Student: One leucine on a loop of the target lies where two of the binder's helices converge. The target is a RiboL-PSP-HEPN domain-containing protein from Actinorugispora endophytica, possibly just one domain of it, and the partner is a 66-residue minibinder.

Target: MNHAVVLRLASEFQGFSRQLHTESLDFLKGRLLPGQPQFWTYLLVPYTKASILNTGNATAKALAEDFGLFGVLLWEKLRQTYPGQVDAWRRELNWLNKARNALAHEDYNQLVKLTADSVSIDDARARKWKTVLDELTEGIDRIVGDHFGIVFGVRPW

Starting binder: MSAVERLINSTTNPKARVLLELLRDLQQLDERVASGSISDEDAGRAIVEIADRFDRRRDEAKAAEQ

Predicted complex (target, then binder):
Amino acid sequence: MNHAVVLRLASEFQGFSRQLHTESLDFLKGRLLPGQPQFWTYLLVPYTKASILNTGNATAKALAEDFGLFGVLLWEKLRQTYPGQVDAWRRELNWLNKARNALAHEDYNQLVKLTADSVSIDDARARKWKTVLDELTEGIDRIVGDHFGIVFGVRPW
Amino acid sequence: MSAVERLINSTTNPKARVLLELLRDLQQLDERVASGSISDEDAGRAIVEIADRFDRRRDEAKAAEQ
Repeated sequence: MNHAVVLRLASEFQGFSRQLHTESLDFLKGRLLPGQPQFWTYLLVPYTKASILNTGNATAKALAEDFGLFGVLLWEKLRQTYPGQVDAWRRELNWLNKARNALAHEDYNQLVKLTADSVSIDDARARKWKTVLDELTEGIDRIVGDHFGIVFGVRPW
Repeated sequence: MSAVERLINSTTNPKARVLLELLRDLQQLDERVASGSISDEDAGRAIVEIADRFDRRRDEAKAAEQ
């Protein structure tokens, strides 16, 4: 049983997501009007201040909304780039976040519901979530970097 | 046609289009500032106009969603 591993995986992916979003904003600030930094505070900070990634789990919805601030349709682009994989990634991410919340809050009824859906928190599932998160991380990084590469002619990373 | 204009033209999502239009407008202004073809005073006015247009278009896209 790997409750600590599951909590760690969810936390690491949340950290990755927040960091990528911050690096994206920093890239924009460095590429657009670099001599006018006060206007970036005016233009971007008010609506990024309510960023869902900064205040909650890295859910499919939070990723779509926060990276959507850069004009990219994240899940649509992921599905185009990785056909046949993205629906499974999204489903596993949803289950991971439910498991993480159940473990963090000691919600044993929710853990029973997950097991009834064949989502047992065991070594095999933890390894599957690690693989899914690694693939999703690489995919998100590629889609966001490709988007900025198209818009600015140079990739941020 | 620029790459960002091609993205704008192909995007069917109104919220995404508004954000891409903001990026295009800021890119165009940045080019004018970098080339010296716009004064600092005029660049300041242009930024306010870009921000006002973005706020209006964002609110319109939100309203249309409901």

What surrounds that leucine?

Tutor: It is the target's Leu33, beside Leu32 on a largely hydrophobic surface. The binder lays its second helix across the site, flanked by the first and third. Every structure and outcome here is computed, not measured.

Student: Summarise the binding consequence of L26W.

Tutor: Sharply reduced binding is predicted. The binder's Leu26, in helix 2, rests against the target's Leu32 and Leu43. With tryptophan no reliable complex emerges, perhaps because the double ring is too bulky. The starting design remains the current lead.

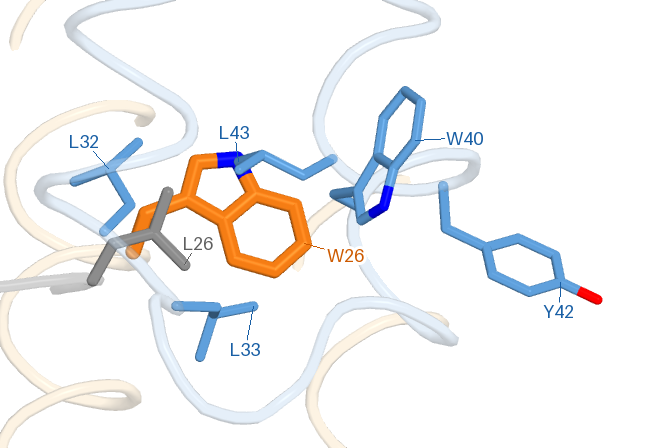
L26W near the target's Leu32 and Leu43, with the old side chain gray, the new one orange and target residues blue. The close-ups each come from a single predicted structure, whose polar contacts are dashed; a bond that most other predictions lack is treated as absent in the text.

Student: Assess whether L29H damages binding.

Tutor: It does; predicted binding suffers badly. Leu29, also in the binder's helix 2, leans on the target's Leu33. The histidine mutant has no convincing placement, and a polar ring is probably a poor partner for that leucine.

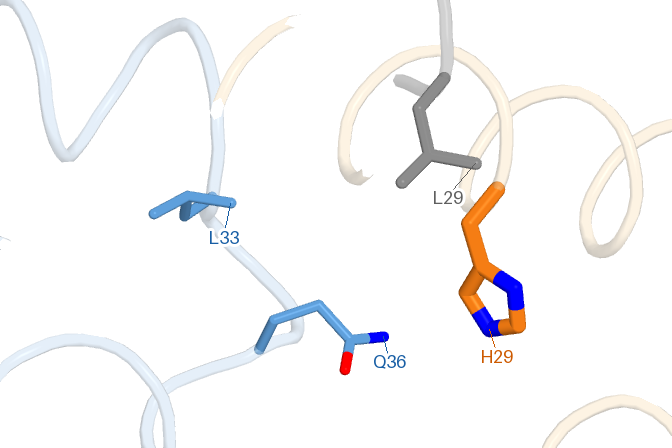
L29H beside the target's Leu33 and Gln36.

Student: Would Q27M be worth keeping?

Tutor: Not especially; predicted binding barely changes. The binder's Gln27 touches the target's Leu32 and Phe152 and hydrogen-bonds to the backbone of Val151. Methionine trades that bond for nonpolar contact with Val151, while the binder's Leu7 and Asn13 lose their contacts. The current lead stays.

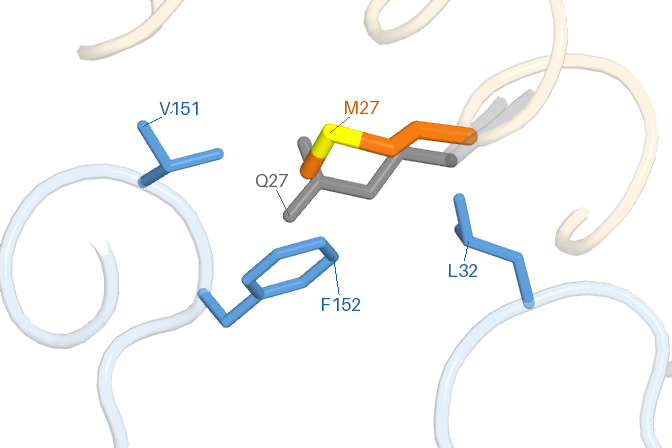
Q27M with the target's Leu32, Val151 and Phe152.

Student: How would you describe the impact of L7T?

Tutor: Negative, most likely. Leu7, in the binder's first helix, meets the target's Ile150, and with threonine the binding mode becomes uncertain. A shorter, more polar residue may cover Ile150 poorly or weaken the helix.

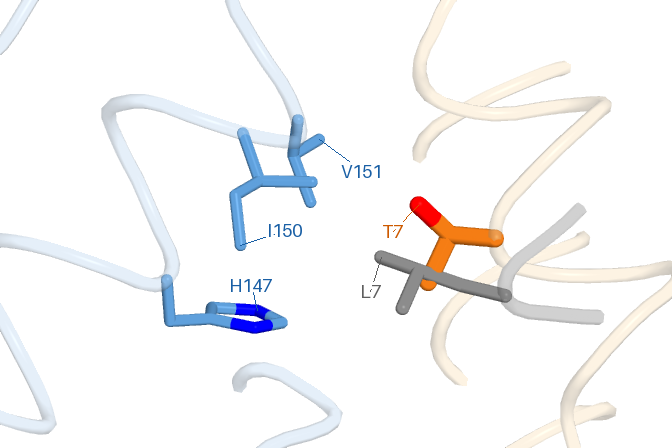
L7T near the target's His147, Ile150 and Val151.

Student: Is L26M+D30Q predicted to bind less well than the current lead?

Tutor: Yes, much weaker binding is predicted. Besides altering the binder's Leu26, this removes its Asp30, which sits against the target's Leu32 and Leu33 and hydrogen-bonds to the Leu33 backbone. No dependable complex is found, and either replacement could be responsible.

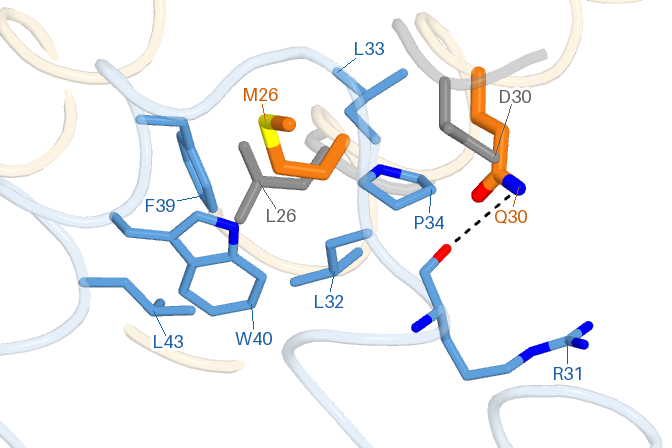
L26M+D30Q by the target's Leu32, Leu33 and Leu43.

Student: Describe the predicted consequence of D30A+F54L.

Tutor: Decline. Alanine's side chain cannot make the hydrogen bond of the binder's Asp30. Phe54, in its third helix, has no consistent target contact here but might support the fold. The mutant's placement is uncertain, and the two effects cannot be separated.

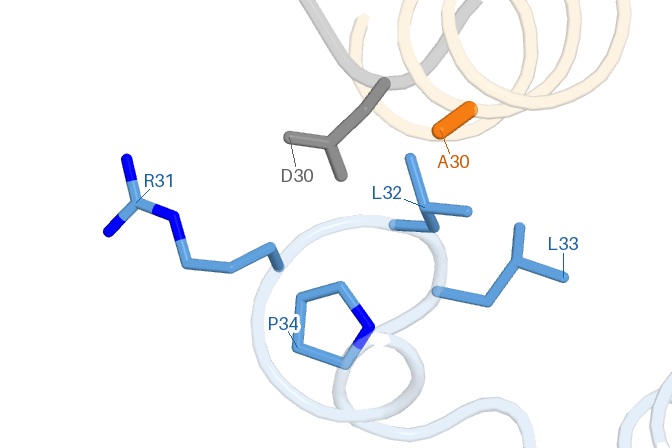
D30A beside the target's loop from Arg31 to Pro34.

Student: Summarise what Q27E does to binding.

Tutor: Reduced binding is predicted, with no trustworthy arrangement of the chains. Glutamine and methionine both suit this binder position, so the trouble is plausibly a negative charge against the target's Leu32 and Phe152.

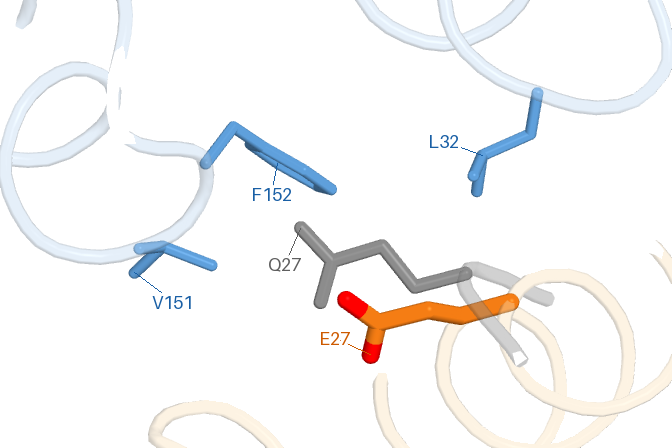
Q27E facing the target's Leu32, Val151 and Phe152.

Student: Assess whether D52Q harms binding.

Tutor: It doesn't; modelled binding is stable. Asp52, in the binder's helix 3, only grazes the target's Tyr42, and glutamine finds no lasting contact. Little seems at stake, and the replacement is not kept.

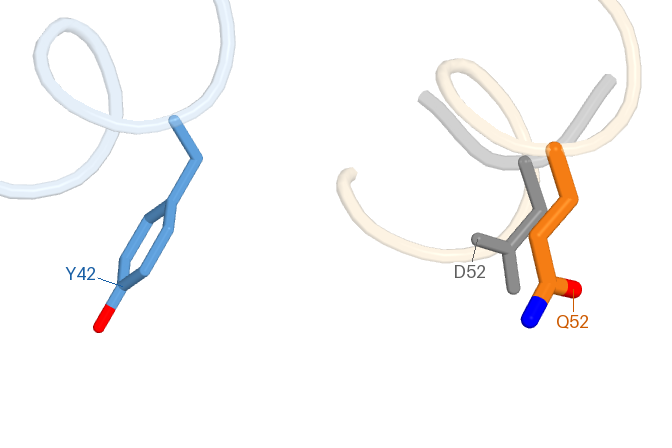
D52Q near the target's Tyr42.

Student: If L19I+D30L were adopted, would it be worth keeping?

Tutor: No, predicted binding falls steeply. The binder's Leu19, in helix 2, lies against the target's Leu69. Isoleucine branches closer to the backbone and may fit differently, while leucine at binder position 30 gives up the hydrogen bond. No credible complex remains to show which matters.

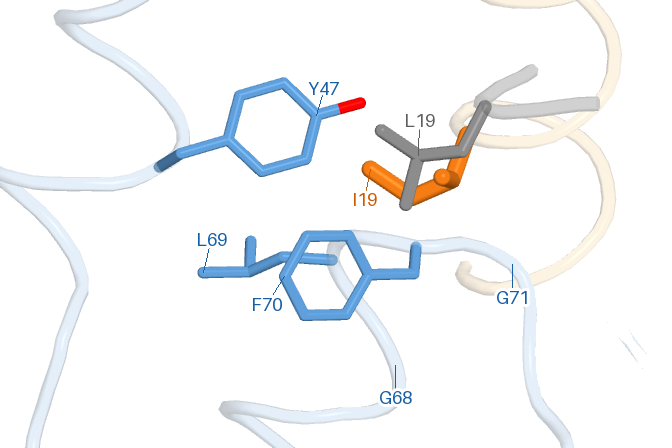
L19I near the target's Tyr47 and Leu69.

Student: What is the impact of L19M?

Tutor: Positive, most likely. The binder's Met19 keeps the contact with the target's Leu69 and also reaches Tyr47. The binder's Leu22 now meets Tyr47 too, and its Leu23 meets the target's Leu28. A longer, flexible side chain may let helix 2 settle more closely. This mutant becomes the current lead.

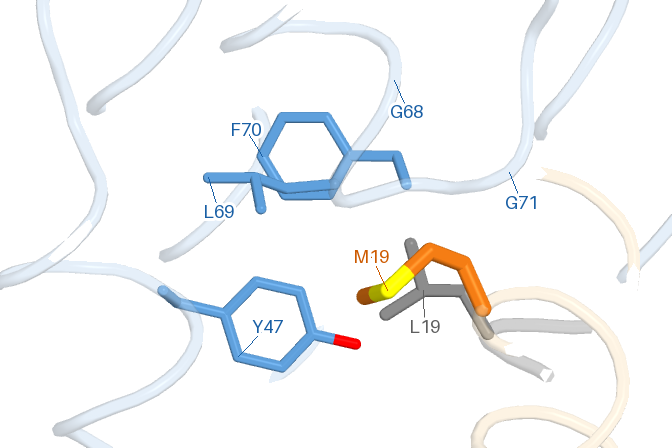
L19M with the target's Tyr47 and Leu69.

Student: Would D30R be expected to bind less well than that?

Tutor: Yes, far weaker binding is expected. Arginine bonds to the backbone of the target's Arg31 instead of Leu33, and touches Leu32 and Pro34. The binder's Val33 loses the target's Leu33, and its Gln27 loses Leu32. The long side chain seems to disturb the fit around this loop.

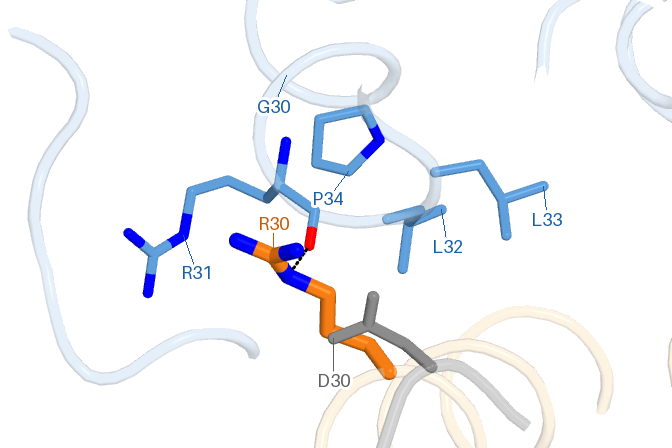
D30R along the target's Arg31, Leu32, Leu33 and Pro34.

Student: What is predicted for Q27M+G44W?

Tutor: Improvement. The binder's Gly44, in helix 3, hardly reaches the target's Phe39, whereas tryptophan spreads over Gln38, Phe39 and Tyr42. Met27 again swaps a hydrogen bond for nonpolar contact. The binder's Val4 also gains the target's Val151, and its Asp30 regains Leu32. Covering aromatic residues with a large ring is a plausible explanation, as Q27M alone is neutral in the starting design, but G44W is not tested separately. Both enter the current lead.

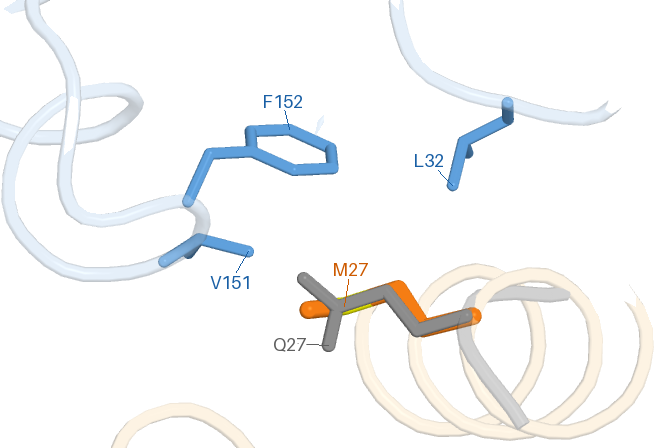
Q27M against the target's Leu32, Val151 and Phe152.

Student: Summarise the consequence of D30R in this new background.

Tutor: Reduced binding is predicted. Arginine touches the target's Leu32 and Pro34, now without a backbone hydrogen bond. The binder's Leu29 and Val33 both let go of the target's Leu33, again suggesting that aspartate helps hold its neighbours against that leucine.

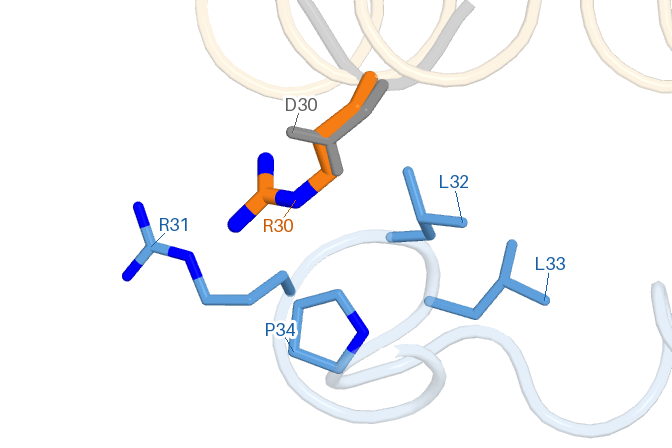
D30R near the target's Leu32, Leu33 and Pro34.

Student: Does D40T damage binding?

Tutor: It doesn't; predicted binding holds steady. At position 40, in the binder's helix 3, neither aspartate nor threonine keeps a contact with the target. The current lead is unchanged.

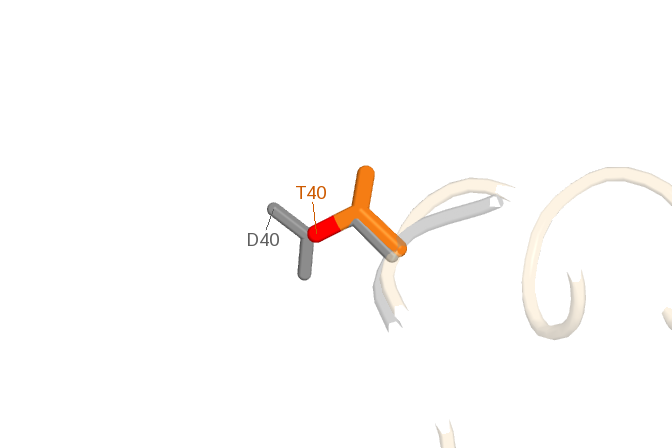
D40T, with no target residue close enough to draw.

Student: Would A16N be worth adopting?

Tutor: Yes, predicted binding improves with it. Ala16, early in the binder's helix 2, touches the target's Leu73. Asparagine preserves this and adds a hydrogen bond to the backbone of the target's Gly71. That probably outweighs the contacts lost by the binder's Val4 and Leu7, since loops often leave backbone groups free for a short amide. This is now the current lead.

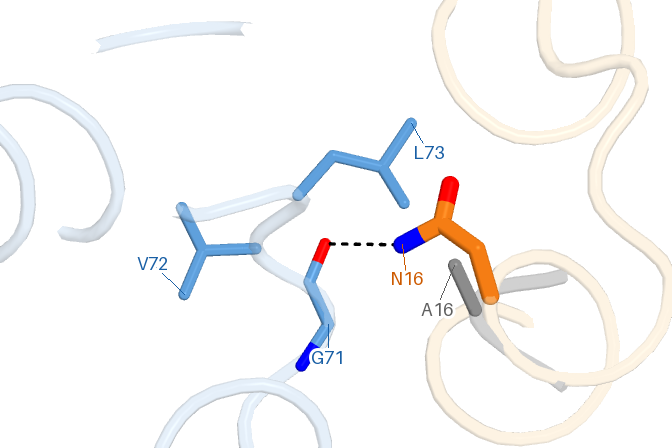
A16N beside the target's Gly71, Val72 and Leu73.

Student: How would you describe the impact of D40T with A16N in place?

Tutor: Negligible, most likely. Binder position 40 still has no persistent partner on the target, so removing its charge appears to matter little. Aspartate stays.

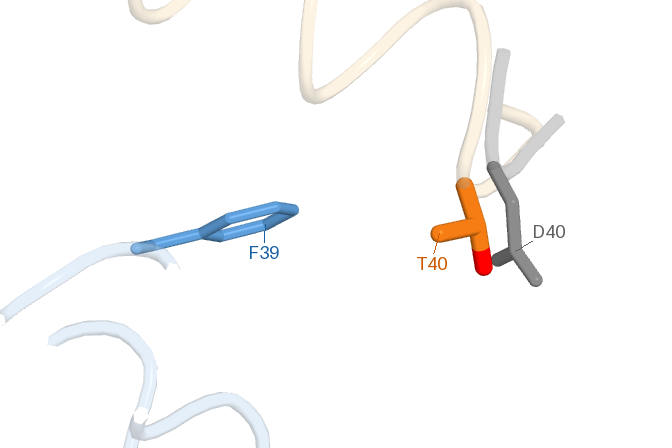
D40T with the target's Phe39.

Student: Is R24L predicted to bind less well than the current lead?

Tutor: No, comparable binding is predicted. Neither arginine nor leucine at this spot in the binder's helix 2 engages the target consistently. The binder's Val4 recovers the target's Val151 to no evident benefit, and the replacement is left out.

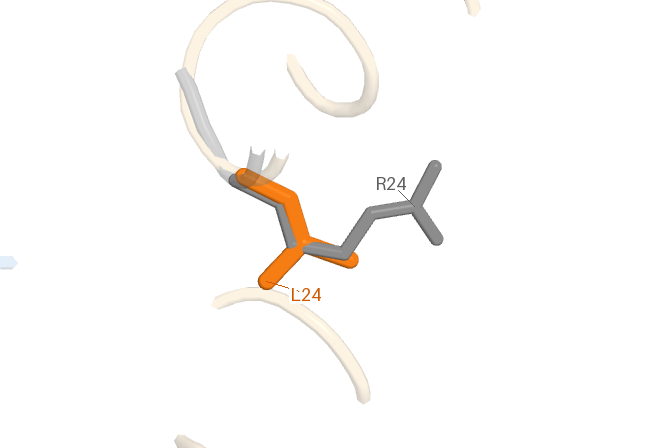
R24L, with no target residue near enough to show.

Student: Give the predicted consequence of M19L.

Tutor: Decline. The restored leucine touches the target's Gly68 as well as Leu69, and the binder's Phe54 gains Leu69. However, the binder's Asn16 loses its hydrogen bond, its Asn13 leaves the target's Leu73, and its Ala51 leaves Tyr42. Methionine no longer reaches the target's Tyr47 in the current lead, so its advantage may lie in how it seats the helix. It stays.

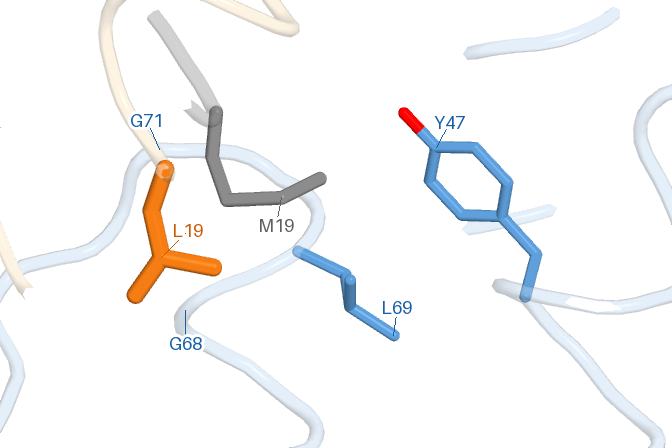
M19L among the target's Tyr47, Gly68, Leu69 and Gly71.

Student: Summarise the binding consequence of L20F+A43F.

Tutor: Greatly reduced binding is predicted. The binder's Leu20, in helix 2, lies on the target's Gly71, and its Ala43, in helix 3, on Phe39. With both enlarged, no convincing complex forms. Either ring might crowd a close contact, but neither is tested alone.

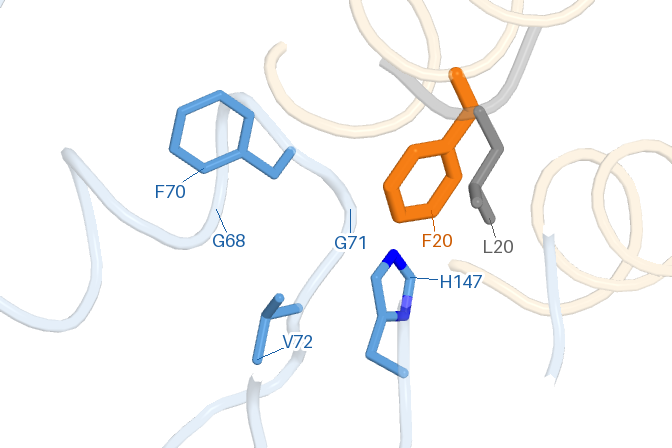
L20F near the target's Phe70, Gly71 and His147.

Student: Which design comes out best?

Tutor: The one carrying A16N+L19M+Q27M+G44W. It is predicted to bind far better than the starting design, with a confidently modelled interface.

Final binder: MSAVERLINSTTNPKNRVMLELLRDLMQLDERVASGSISDEDAWRAIVEIADRFDRRRDEAKAAEQ

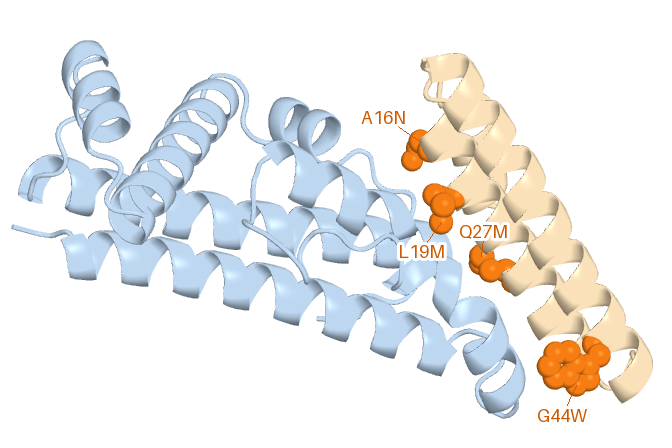
The final complex, with the target pale blue, the binder pale orange and side chains that differ from the start as orange spheres.

Student: So what does this target want from a binder?

Tutor: The predictions favor a mostly nonpolar helix 2 with a hydrogen bond to a target loop near each end: the binder's Asn16 to the backbone of Gly71, and its Asp30 to that of Leu33. Between them, they favor methionine at binder position 19 against the target's Leu69, leucines at 26 and 29 against the Leu32 and Leu33 region, and uncharged glutamine or methionine at 27. On helix 3, the favored design lays Trp44 over the target's Phe39 and Tyr42, though its benefit is seen only alongside Met27.

On the binder, they argue against tryptophan at 26, histidine at 29, glutamate at 27, arginine at 30, threonine at 7, and phenylalanines at 20 and 43 together. The replacements tried at 24, 40 and 52, which have little or no target contact, leave predicted binding about where it is.